# Designing an antibody against nucleoid-associated protein U27_04817

The target is nucleoid-associated protein U27_04817 from Candidatus Moduliflexota: MLKGLGGLGNLANMGNLMKQVQEVQAKLADIEEELAHQVVKGTAGGEMVTVEANGKQEILTVTIDPELLTPEELDMLQDMIVAATNQALEASRDLRVQRMSQLTGGLKIPGLI

The starting antibody Fv, with heavy (H:) and light (L:) chains each numbered sequentially and target residues left unprefixed, is: VH: QVQLQESGAELVRPGASVKLSCKASGYTSTSRSFNWVKQRPGQGLEWIGNIITENGTMNYNQKFKDKATLTVDKSSNTAYIQLSSPTSEDSAVYYCTRIKPASAYWGQGTTLTVSA VL: DIQLTQSPALMSASPGEKVTMTCSASSSKTPIYWYQQKPRSSPKPWIYLNKKLASGVPARFSGSGSGTSYSLTISSMEAEDAATYYCQQIFIRPYTFGGGTKLELK

In silico complex, binder last:
Amino acid sequence: MLKGLGGLGNLANMGNLMKQVQEVQAKLADIEEELAHQVVKGTAGGEMVTVEANGKQEILTVTIDPELLTPEELDMLQDMIVAATNQALEASRDLRVQRMSQLTGGLKIPGLI
Amino acid sequence: QVQLQESGAELVRPGASVKLSCKASGYTSTSRSFNWVKQRPGQGLEWIGNIITENGTMNYNQKFKDKATLTVDKSSNTAYIQLSSPTSEDSAVYYCTRIKPASAYWGQGTTLTVSA
Amino acid sequence: DIQLTQSPALMSASPGEKVTMTCSASSSKTPIYWYQQKPRSSPKPWIYLNKKLASGVPARFSGSGSGTSYSLTISSMEAEDAATYYCQQIFIRPYTFGGGTKLELK
């Protein structure tokens, strides 16, 4: 808005911007810690396979109905694990995007997601 | 052997809330889920949603999210479906089911009639 | 959502004819359950996981499928096989059904 942001005005604005950047970085660290303790789930096969992940896309548990544990069902079991895992990871990404959007006021920042 | 006993037929007026039940017997695990399925006369089958007995987690078909409320009583191994503000479109047979990889169990169905 | 399309919606067969009906899924590698329903009765489990016959189902029934196309086959039609057959997927919520195939005795 103001032309002539040189001299002291320019230095004060730069100092305010650096403070804002530092505040975002501190909140990001808090958000990352928060996400590590939030759990999301993916399921496949009528909940016969359930995968839990945290908000940092780390897989925590895999739960499988024992009736799927036969050689005849191996390929289907593998497909269900893949589907449940991808669903959990998608939920994890969505959780992170939602929290980061709250930090940035809705701006998409490459690499932050 | 798992058996699913559903509640009896219901006749209700429009807008009168209704709650149907499904009791499982021969079932000892709290990790089992109850599924609900709707069938209108002369029409196909629609999955309404399910509820996991162990923790009460509910999953709804989006079509029914504002119509149906699923609950479960762990101690009696009984699932419930409550239908809000019933209309003639809610007149149907309601089935409870439980599905495992090599088995499936269906209740006998509960006929709900919503009078004009 | 995984959509299931059954075809044909209506068919008839004479005793002894081979019958095949299909269930097409909008997503590949979708395990399919099949149900038989007669008038005024609840659906009965018929085929699990594409190919496994439920207890008491006659050996003339078989299920198959790969990719997005799944089928129920009756090798030789019997009068008692006249019914409506539904497919269902329970792979990913919502657990959708096909529209059904009504099989009539000719």

All structures and effects described here are computed predictions, not experimental measurements.

## Around the target's Glu47 loop

Trial 1 combines H:P101V and L:Y95L. In the parent, here the starting design, H:Pro101 of CDR-H3 rests against Met48, Asp65, Glu67 and Leu68, while L:Tyr95 of CDR-L3 lies over Gly46 and Glu47 and hydrogen-bonds to the latter. The variant ranks far worse, and its position on the target is too uncertain to read contacts from. Losing the flat tyrosine ring against the loop may contribute.

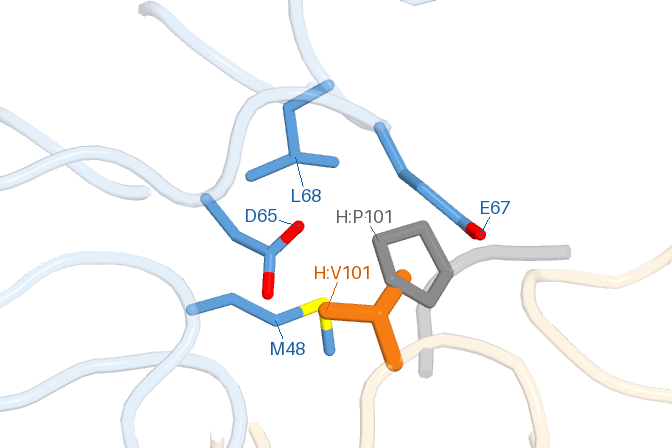
H:P101V beside Met48, Asp65, Glu67 and Leu68, with the old side chain gray, the new one orange and target residues blue. Here and below, any dashes link polar atoms that lie close in one sampled model; the discussion ignores those that don't recur across predictions.

Trial 2 joins H:P101V to H:S31N and H:T57S, two mutations at residues with no consistent target contact. The modelled interaction gets weaker, again without a reliable structure. Valine 101 is common to both trials, but it is never tested alone, so the cause stays open.

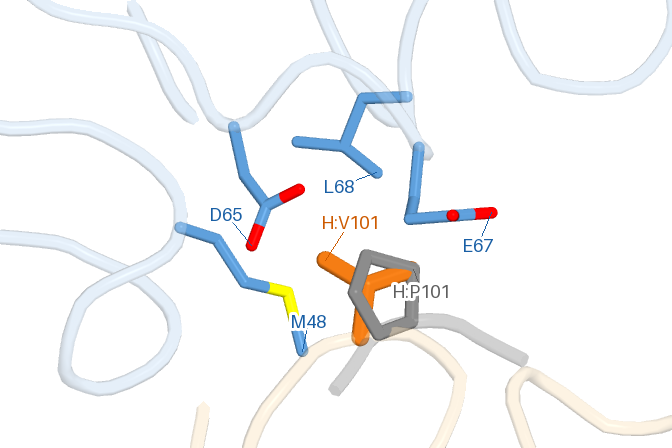
H:P101V with Met48, Asp65, Glu67 and Leu68.

Trial 3 makes H:N50F, H:I99R, H:K100H and L:R93K. H:Asn50 hydrogen-bonds to Glu47, H:Ile99 grazes Met48, and H:Lys100 forms salt bridges with Asp65 and Glu67. L:Arg93 pairs with Glu47 and hydrogen-bonds to Thr43. The result is far inferior by the score and cannot be placed with confidence. Disturbing several partners of this acidic patch at once may be too much.

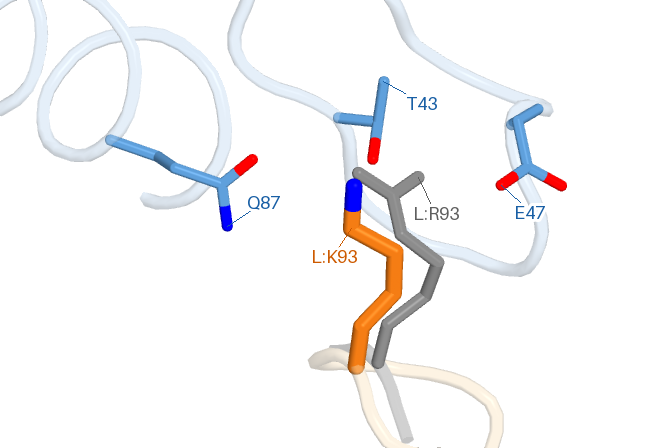
L:R93K near Thr43, Glu47 and Gln87, with the variant overlaid on the parent's pose.

## CDR-L3 and its neighbors

Trial 4 brings together H:N50L, L:L49V and L:F91I. Besides the Glu47 partner H:Asn50, these replace L:Leu49, which sits against Met76, and L:Phe91, which contacts Ala44 and the helix residues Asp79, Met80 and Ala83 while its backbone hydrogen-bonds to that of Gly45. The design ranks far worse, with no dependable pose. Isoleucine probably cannot cover the same surface as the phenyl ring.

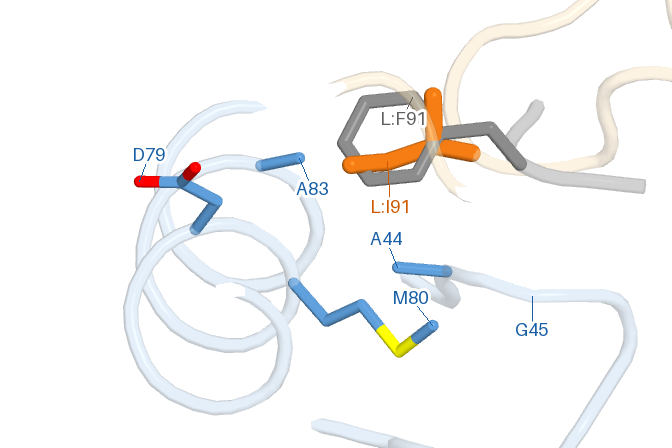
L:F91I among Ala44, Gly45, Asp79, Met80 and Ala83.

In trial 5 the mutations are H:A102R and L:I90N. H:Ala102 only brushes Glu67, whereas L:Ile90 leans on Gly45 and makes backbone hydrogen bonds with Gly45 and Gly46. The modelled interaction gets weaker and the placement is uncertain. A polar asparagine may be a poor substitute for an aliphatic group here.

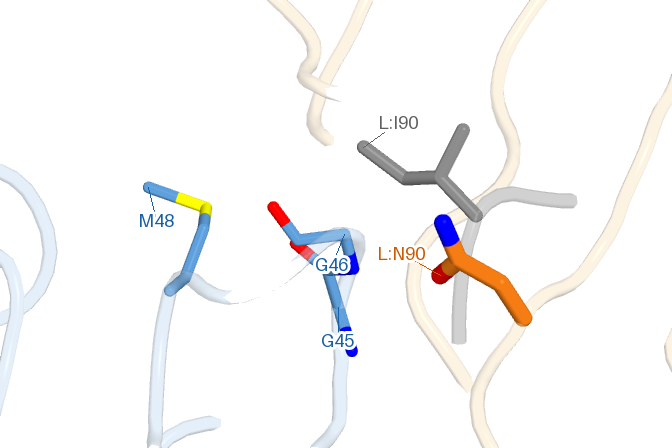
L:I90N next to Gly45, Gly46 and Met48.

Trial 6 tests H:E54Y, L:I90V and L:R93P. H:Glu54 has no lasting contact, L:Ile90 meets the glycine pair, and L:Arg93 holds Thr43 and Glu47. The variant ranks about the same, so the parent stays. The new tyrosine grazes Glu52, the valine lightly touches Gly45, Met48 and Met80, and the proline makes no stable contact. Glu47 loses H:Asn50 but gains H:Arg32, H:Ser33 and H:Arg98, suggesting that its partners can substitute for one another.

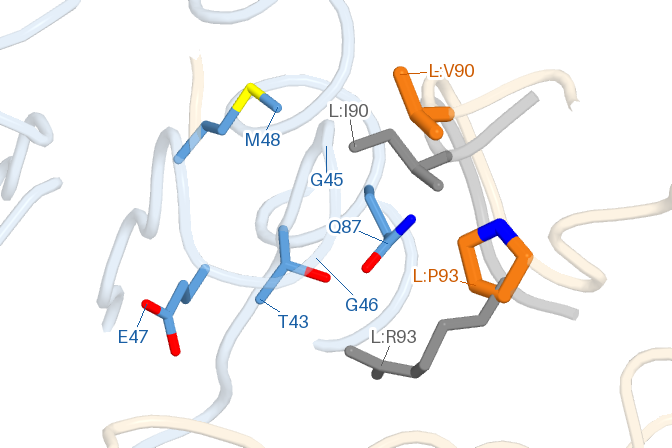
L:I90V and L:R93P with Thr43, Gly45, Gly46, Glu47, Met48 and Gln87.

Trial 7 pairs L:L49P with L:F91N, changing the residues that lie against Met76 and Met80, respectively. The modelled interaction gets much weaker, and no clear arrangement emerges. Both mutations remove hydrophobic bulk from the target helix, and proline may also distort CDR-L2.

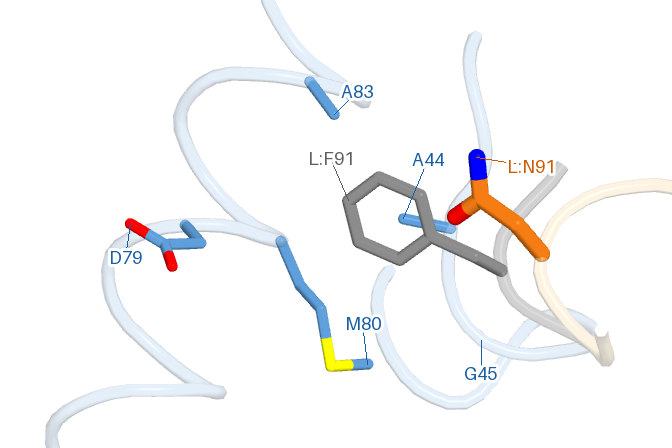
L:F91N facing Ala44, Gly45, Asp79, Met80 and Ala83.

Trial 8 introduces H:S103D, L:K29R and L:Y95R. H:Ser103 is in marginal contact with Glu67, L:Lys29 forms a salt bridge with Asp79, and L:Tyr95 covers Gly46 and Glu47. This combination is far inferior by the score, and its contacts are unresolved. Plausible costs are a negative charge near Glu67 and the loss of the ring at L:95.

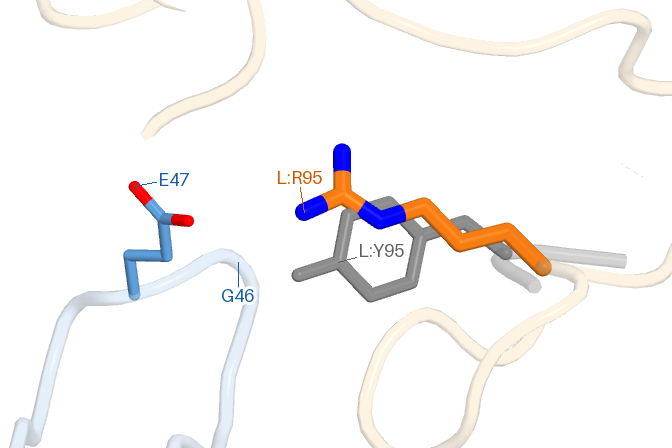
L:Y95R beside Gly46 and Glu47.

Trial 9 consists of L:L49S, L:N50M and L:F91Y. L:Leu49 contacts Met76, L:Asn50 just reaches it, and L:Phe91 spans the loop and helix. It ranks worse, without a trustworthy pose. Serine gives up nonpolar surface, and the tyrosine hydroxyl may not fit, although keeping an aromatic ring is a conservative change.

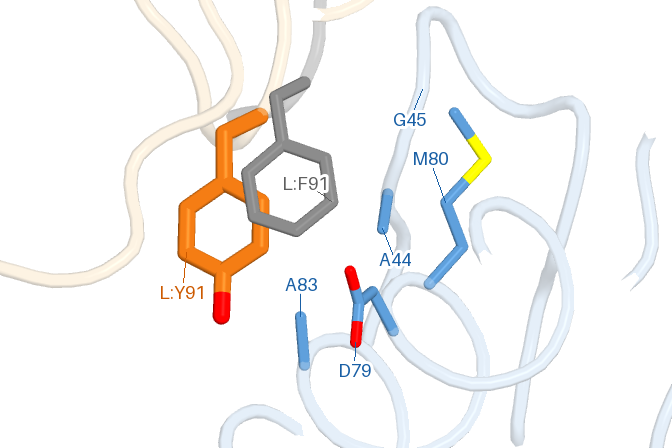
L:F91Y with Ala44, Gly45, Asp79, Met80 and Ala83.

For trial 10, L:P31L accompanies L:I90Y and L:F91H. L:Pro31 of CDR-L1 nestles against Met76 and Met80, and L:Ile90 and L:Phe91 both bond to the glycine loop's backbone. The modelled interaction gets weaker, with the geometry left in doubt. Tyrosine may crowd the loop, and histidine offers the helix a more polar ring.

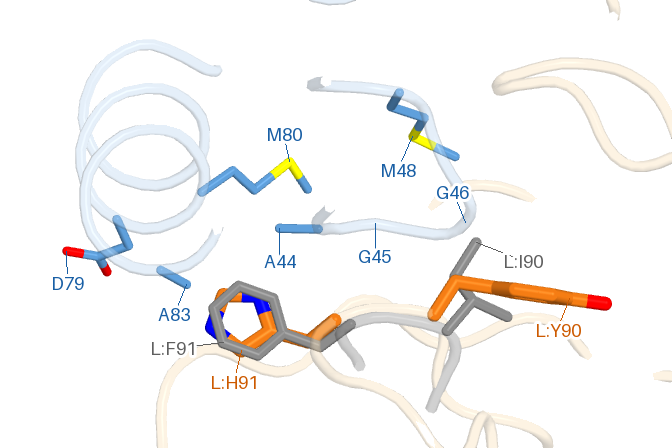
L:F91H and L:I90Y near Ala44, Gly45, Gly46, Met48, Asp79, Met80 and Ala83.

Trial 11 combines H:A102G, L:Y33D, L:I90V and L:F91I. The first two replace light contacts with Glu67 and Met48, and the others again alter the pair at the glycine loop. The variant is inferior by the score and has no settled pose. Since L:I90V was tolerated in trial 6, suspicion falls more on losing the phenylalanine or putting a charge beside Met48.

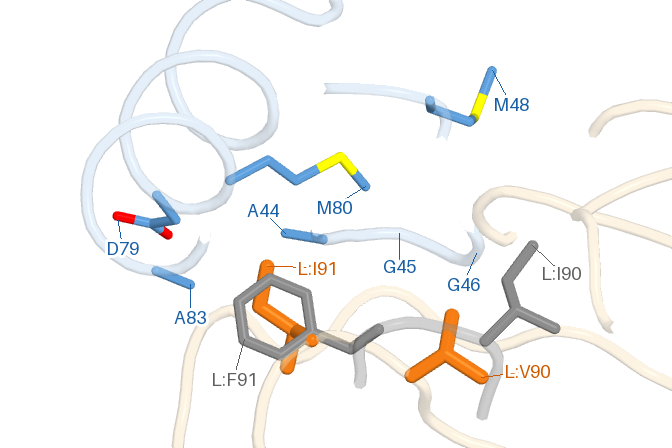
L:F91I and L:I90V around Ala44, Gly45, Gly46, Met48, Asp79, Met80 and Ala83.

## The heavy-chain loops and the glycine pair

Trial 12 makes H:I52N, H:T57S, H:P101V and L:I92L. H:Ile52 of CDR-H2 presses against Glu47, H:Thr57 has no regular contact, H:Pro101 sits on the patch around Met48 and Leu68, and L:Ile92 grazes Gln87. The design ranks better and becomes the parent.

H:Asn52 now hydrogen-bonds to Glu47, H:Val101 keeps the proline's contacts, and L:Leu92 skims Thr43, Ala83 and Gln87. L:Tyr33 and L:Leu49 close in on Met48, while the H:Asn50 bond to Glu47 and the salt bridges from H:Lys100 to Glu67 and L:Arg93 to Glu47 disappear. Giving a carboxylate a hydrogen-bond donor in place of a hydrocarbon is a likely benefit, though it is not isolated. Valine at H:101 is evidently acceptable in this setting.

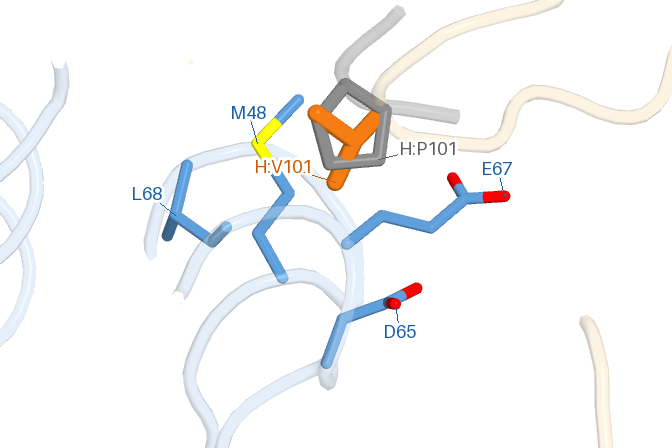
H:P101V against Met48, Asp65, Glu67 and Leu68.

Trial 13 applies H:S33P, L:I90G and L:F91L. In the new parent, H:Ser33 of CDR-H1 hydrogen-bonds to Glu47 through both backbone and side chain, and the two light-chain residues still hold the glycine loop. The modelled interaction gets much weaker, leaving no credible pose. Proline can donate neither hydrogen bond, and glycine may loosen CDR-L3.

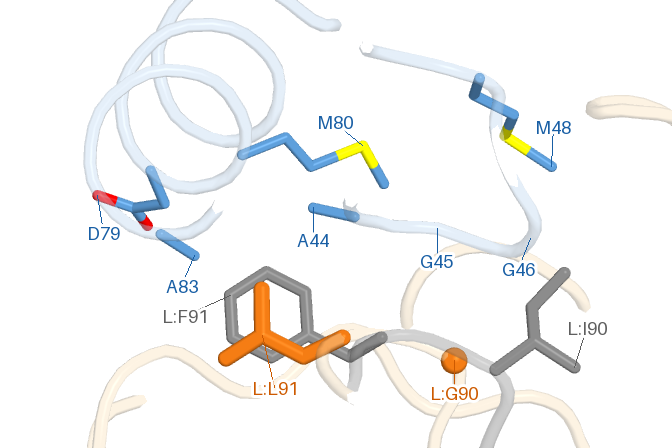
L:F91L and L:I90G with Ala44, Gly45, Gly46, Met48, Asp79, Met80 and Ala83.

Trial 14 couples H:N55D with H:A102K. H:Asn55 barely reaches Lys41 on a target strand, and the backbone of H:Ala102 hydrogen-bonds to Glu67. The variant is superior by the score, and both mutations carry forward. H:Asp55 forms a salt bridge with Lys41, while H:Lys102 only brushes Glu67. L:Leu49 trades Met48 for Glu73, and L:Pro31 loses Met80. The new charge pair is the clearest candidate explanation, though the lysine may also suit its acidic surroundings.

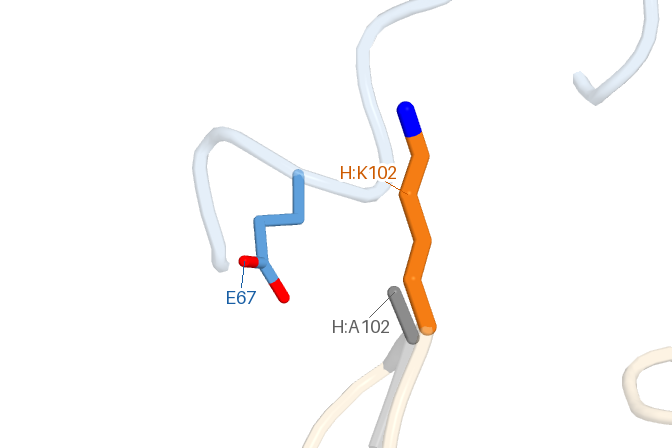
H:A102K beside Glu67.

## The methionine patch and its charged rim

Trial 15 tries H:N52D, H:K102Q, L:K29L and L:L49F. H:Asn52 bonds to Glu47, the two lysines lightly touch Glu67 and Asp79, respectively, and L:Leu49 lies against Glu73 and Met76. The modelled interaction is essentially unchanged, and the parent is kept. L:Phe49 reaches Met48 and Leu68 as well, but H:Asp52 puts a negative charge next to Glu47. The glutamine still grazes Glu67, and L:Leu29 has no persistent contact. Extra packing and repulsion may cancel out.

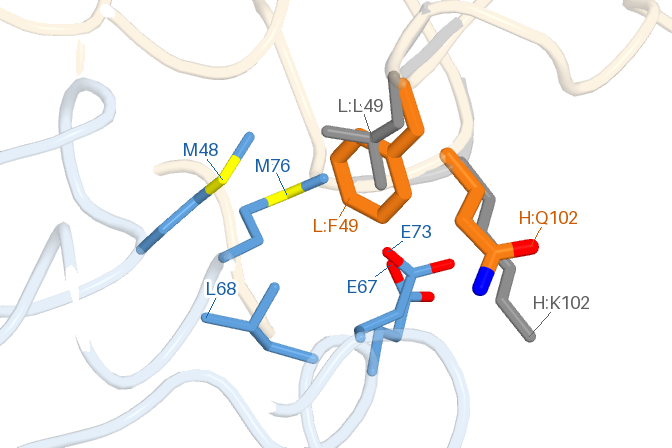
L:L49F and H:K102Q with Met48, Glu67, Leu68, Glu73 and Met76.

Trial 16 combines H:S33V, H:K100E, L:K29V and L:F91A. H:Ser33 bonds to Glu47, H:Lys100 skims Met48 and Glu67, L:Lys29 grazes Asp79, and L:Phe91 holds Gly45 and the helix. It ranks worse. H:Val33 touches Glu47 without hydrogen bonds, H:Glu100 only brushes Met48, and L:Val29 loses contact. L:Ala91 makes just faint contact with Thr43, Ala44 and Gly45. L:Thr30 and L:Pro31 pick up Asp79 and Met80, apparently too little to offset these losses.

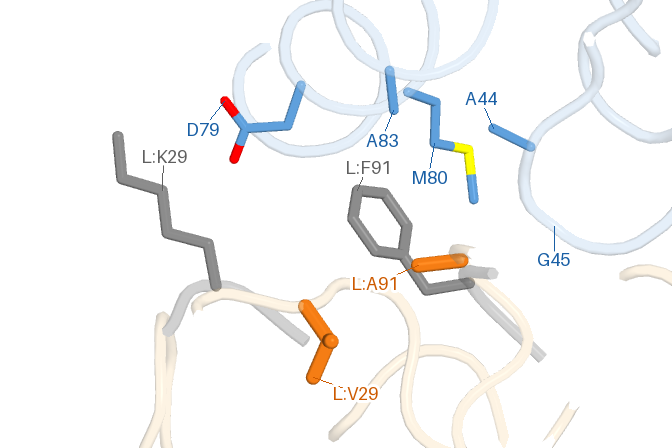
L:F91A and L:K29V near Ala44, Gly45, Asp79, Met80 and Ala83.

Trial 17 pairs H:R32G with L:Y95F. H:Arg32 lies against Glu47 and Asp65, bonding to the backbone of the first and forming a salt bridge with the second. L:Tyr95 now only grazes Gly46. The variant is level with the parent by the score and is not adopted. Both new residues make minimal contact, and H:Ser33 loses its backbone bond to Glu47. The arginine and the tyrosine hydroxyl thus seem dispensable in this parent.

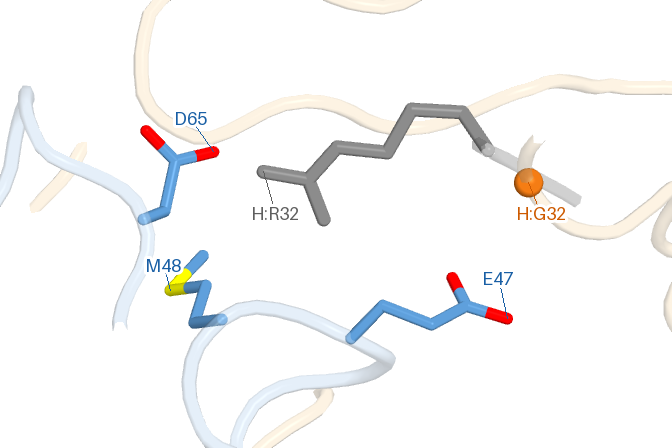
H:R32G alongside Glu47, Met48 and Asp65.

Trial 18 makes H:R32N, L:P31I and L:A54V. H:Arg32 engages Glu47 and Asp65, L:Pro31 contacts Met76, and L:Ala54 has no steady partner. The modelled interaction gets stronger, and this becomes the parent. L:Ile31 reaches both Met76 and Met80, whereas H:Asn32 only brushes Glu47 and L:Val54 stays out of contact. Better packing on the methionines is a plausible reason. However, leucine at L:31 was part of a weaker variant in trial 10, so shape or accompanying mutations probably matter too.

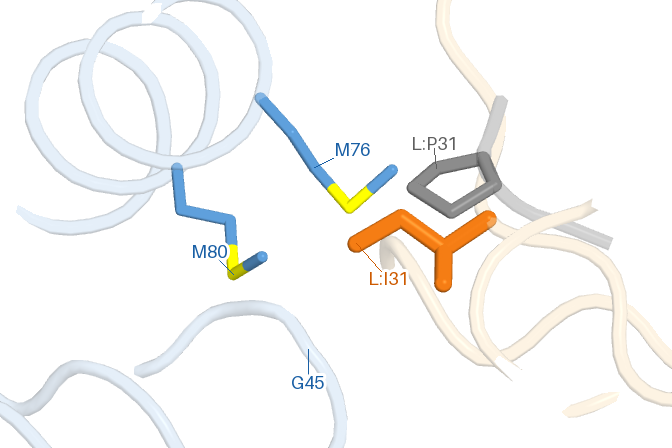
L:P31I with Gly45, Met76 and Met80.

## What the target wants from a binder

The best design comes from trial 18 and carries H:R32N, H:I52N, H:N55D, H:T57S, H:P101V, H:A102K, L:P31I, L:A54V and L:I92L. It ranks far better than the start, with moderate confidence in its predicted interface.

Its sequence is: VH: QVQLQESGAELVRPGASVKLSCKASGYTSTSNSFNWVKQRPGQGLEWIGNINTEDGSMNYNQKFKDKATLTVDKSSNTAYIQLSSPTSEDSAVYYCTRIKVKSAYWGQGTTLTVSA VL: DIQLTQSPALMSASPGEKVTMTCSASSSKTIIYWYQQKPRSSPKPWIYLNKKLVSGVPARFSGSGSGTSYSLTISSMEAEDAATYYCQQIFLRPYTFGGGTKLELK

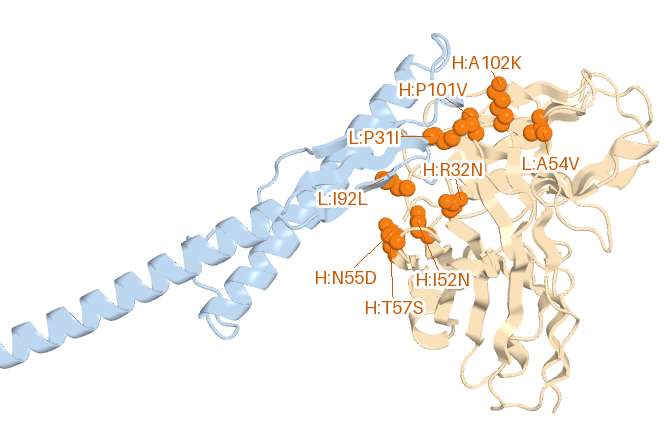
The whole final complex, with the target pale blue, the binder pale orange and side chains that differ from the start as orange spheres.

Because mutations were always tested in groups, preferences at single positions remain inferences. The predictions favor a CDR-L3 that pairs its backbone with Gly45 and Gly46, with an aliphatic residue at L:90 and phenylalanine at L:91 against Asp79, Met80 and Ala83. Every variant replacing that phenylalanine ranks worse. An aromatic ring at L:95, over Gly46, also appears preferred.

They also favor nonpolar cover for Met48, Leu68, Met76 and Met80, supplied by L:Ile31, L:Tyr33, L:Leu49 and H:Val101. Around that core, Glu47 is well served by neutral hydrogen-bond donors at H:33 and H:52. Complementary charges line the rim, with H:Asp55 at Lys41, L:Lys29 at Asp79, L:Lys52 at Glu72 and Glu73, and H:Lys102 near Glu67, although the arginines at H:32 and L:93 appear replaceable.

The predictions argue against shrinking L:49, putting hydrophobic residues in place of H:Ser33 or H:Asn50, and adding acidic side chains near Glu47 or Glu67.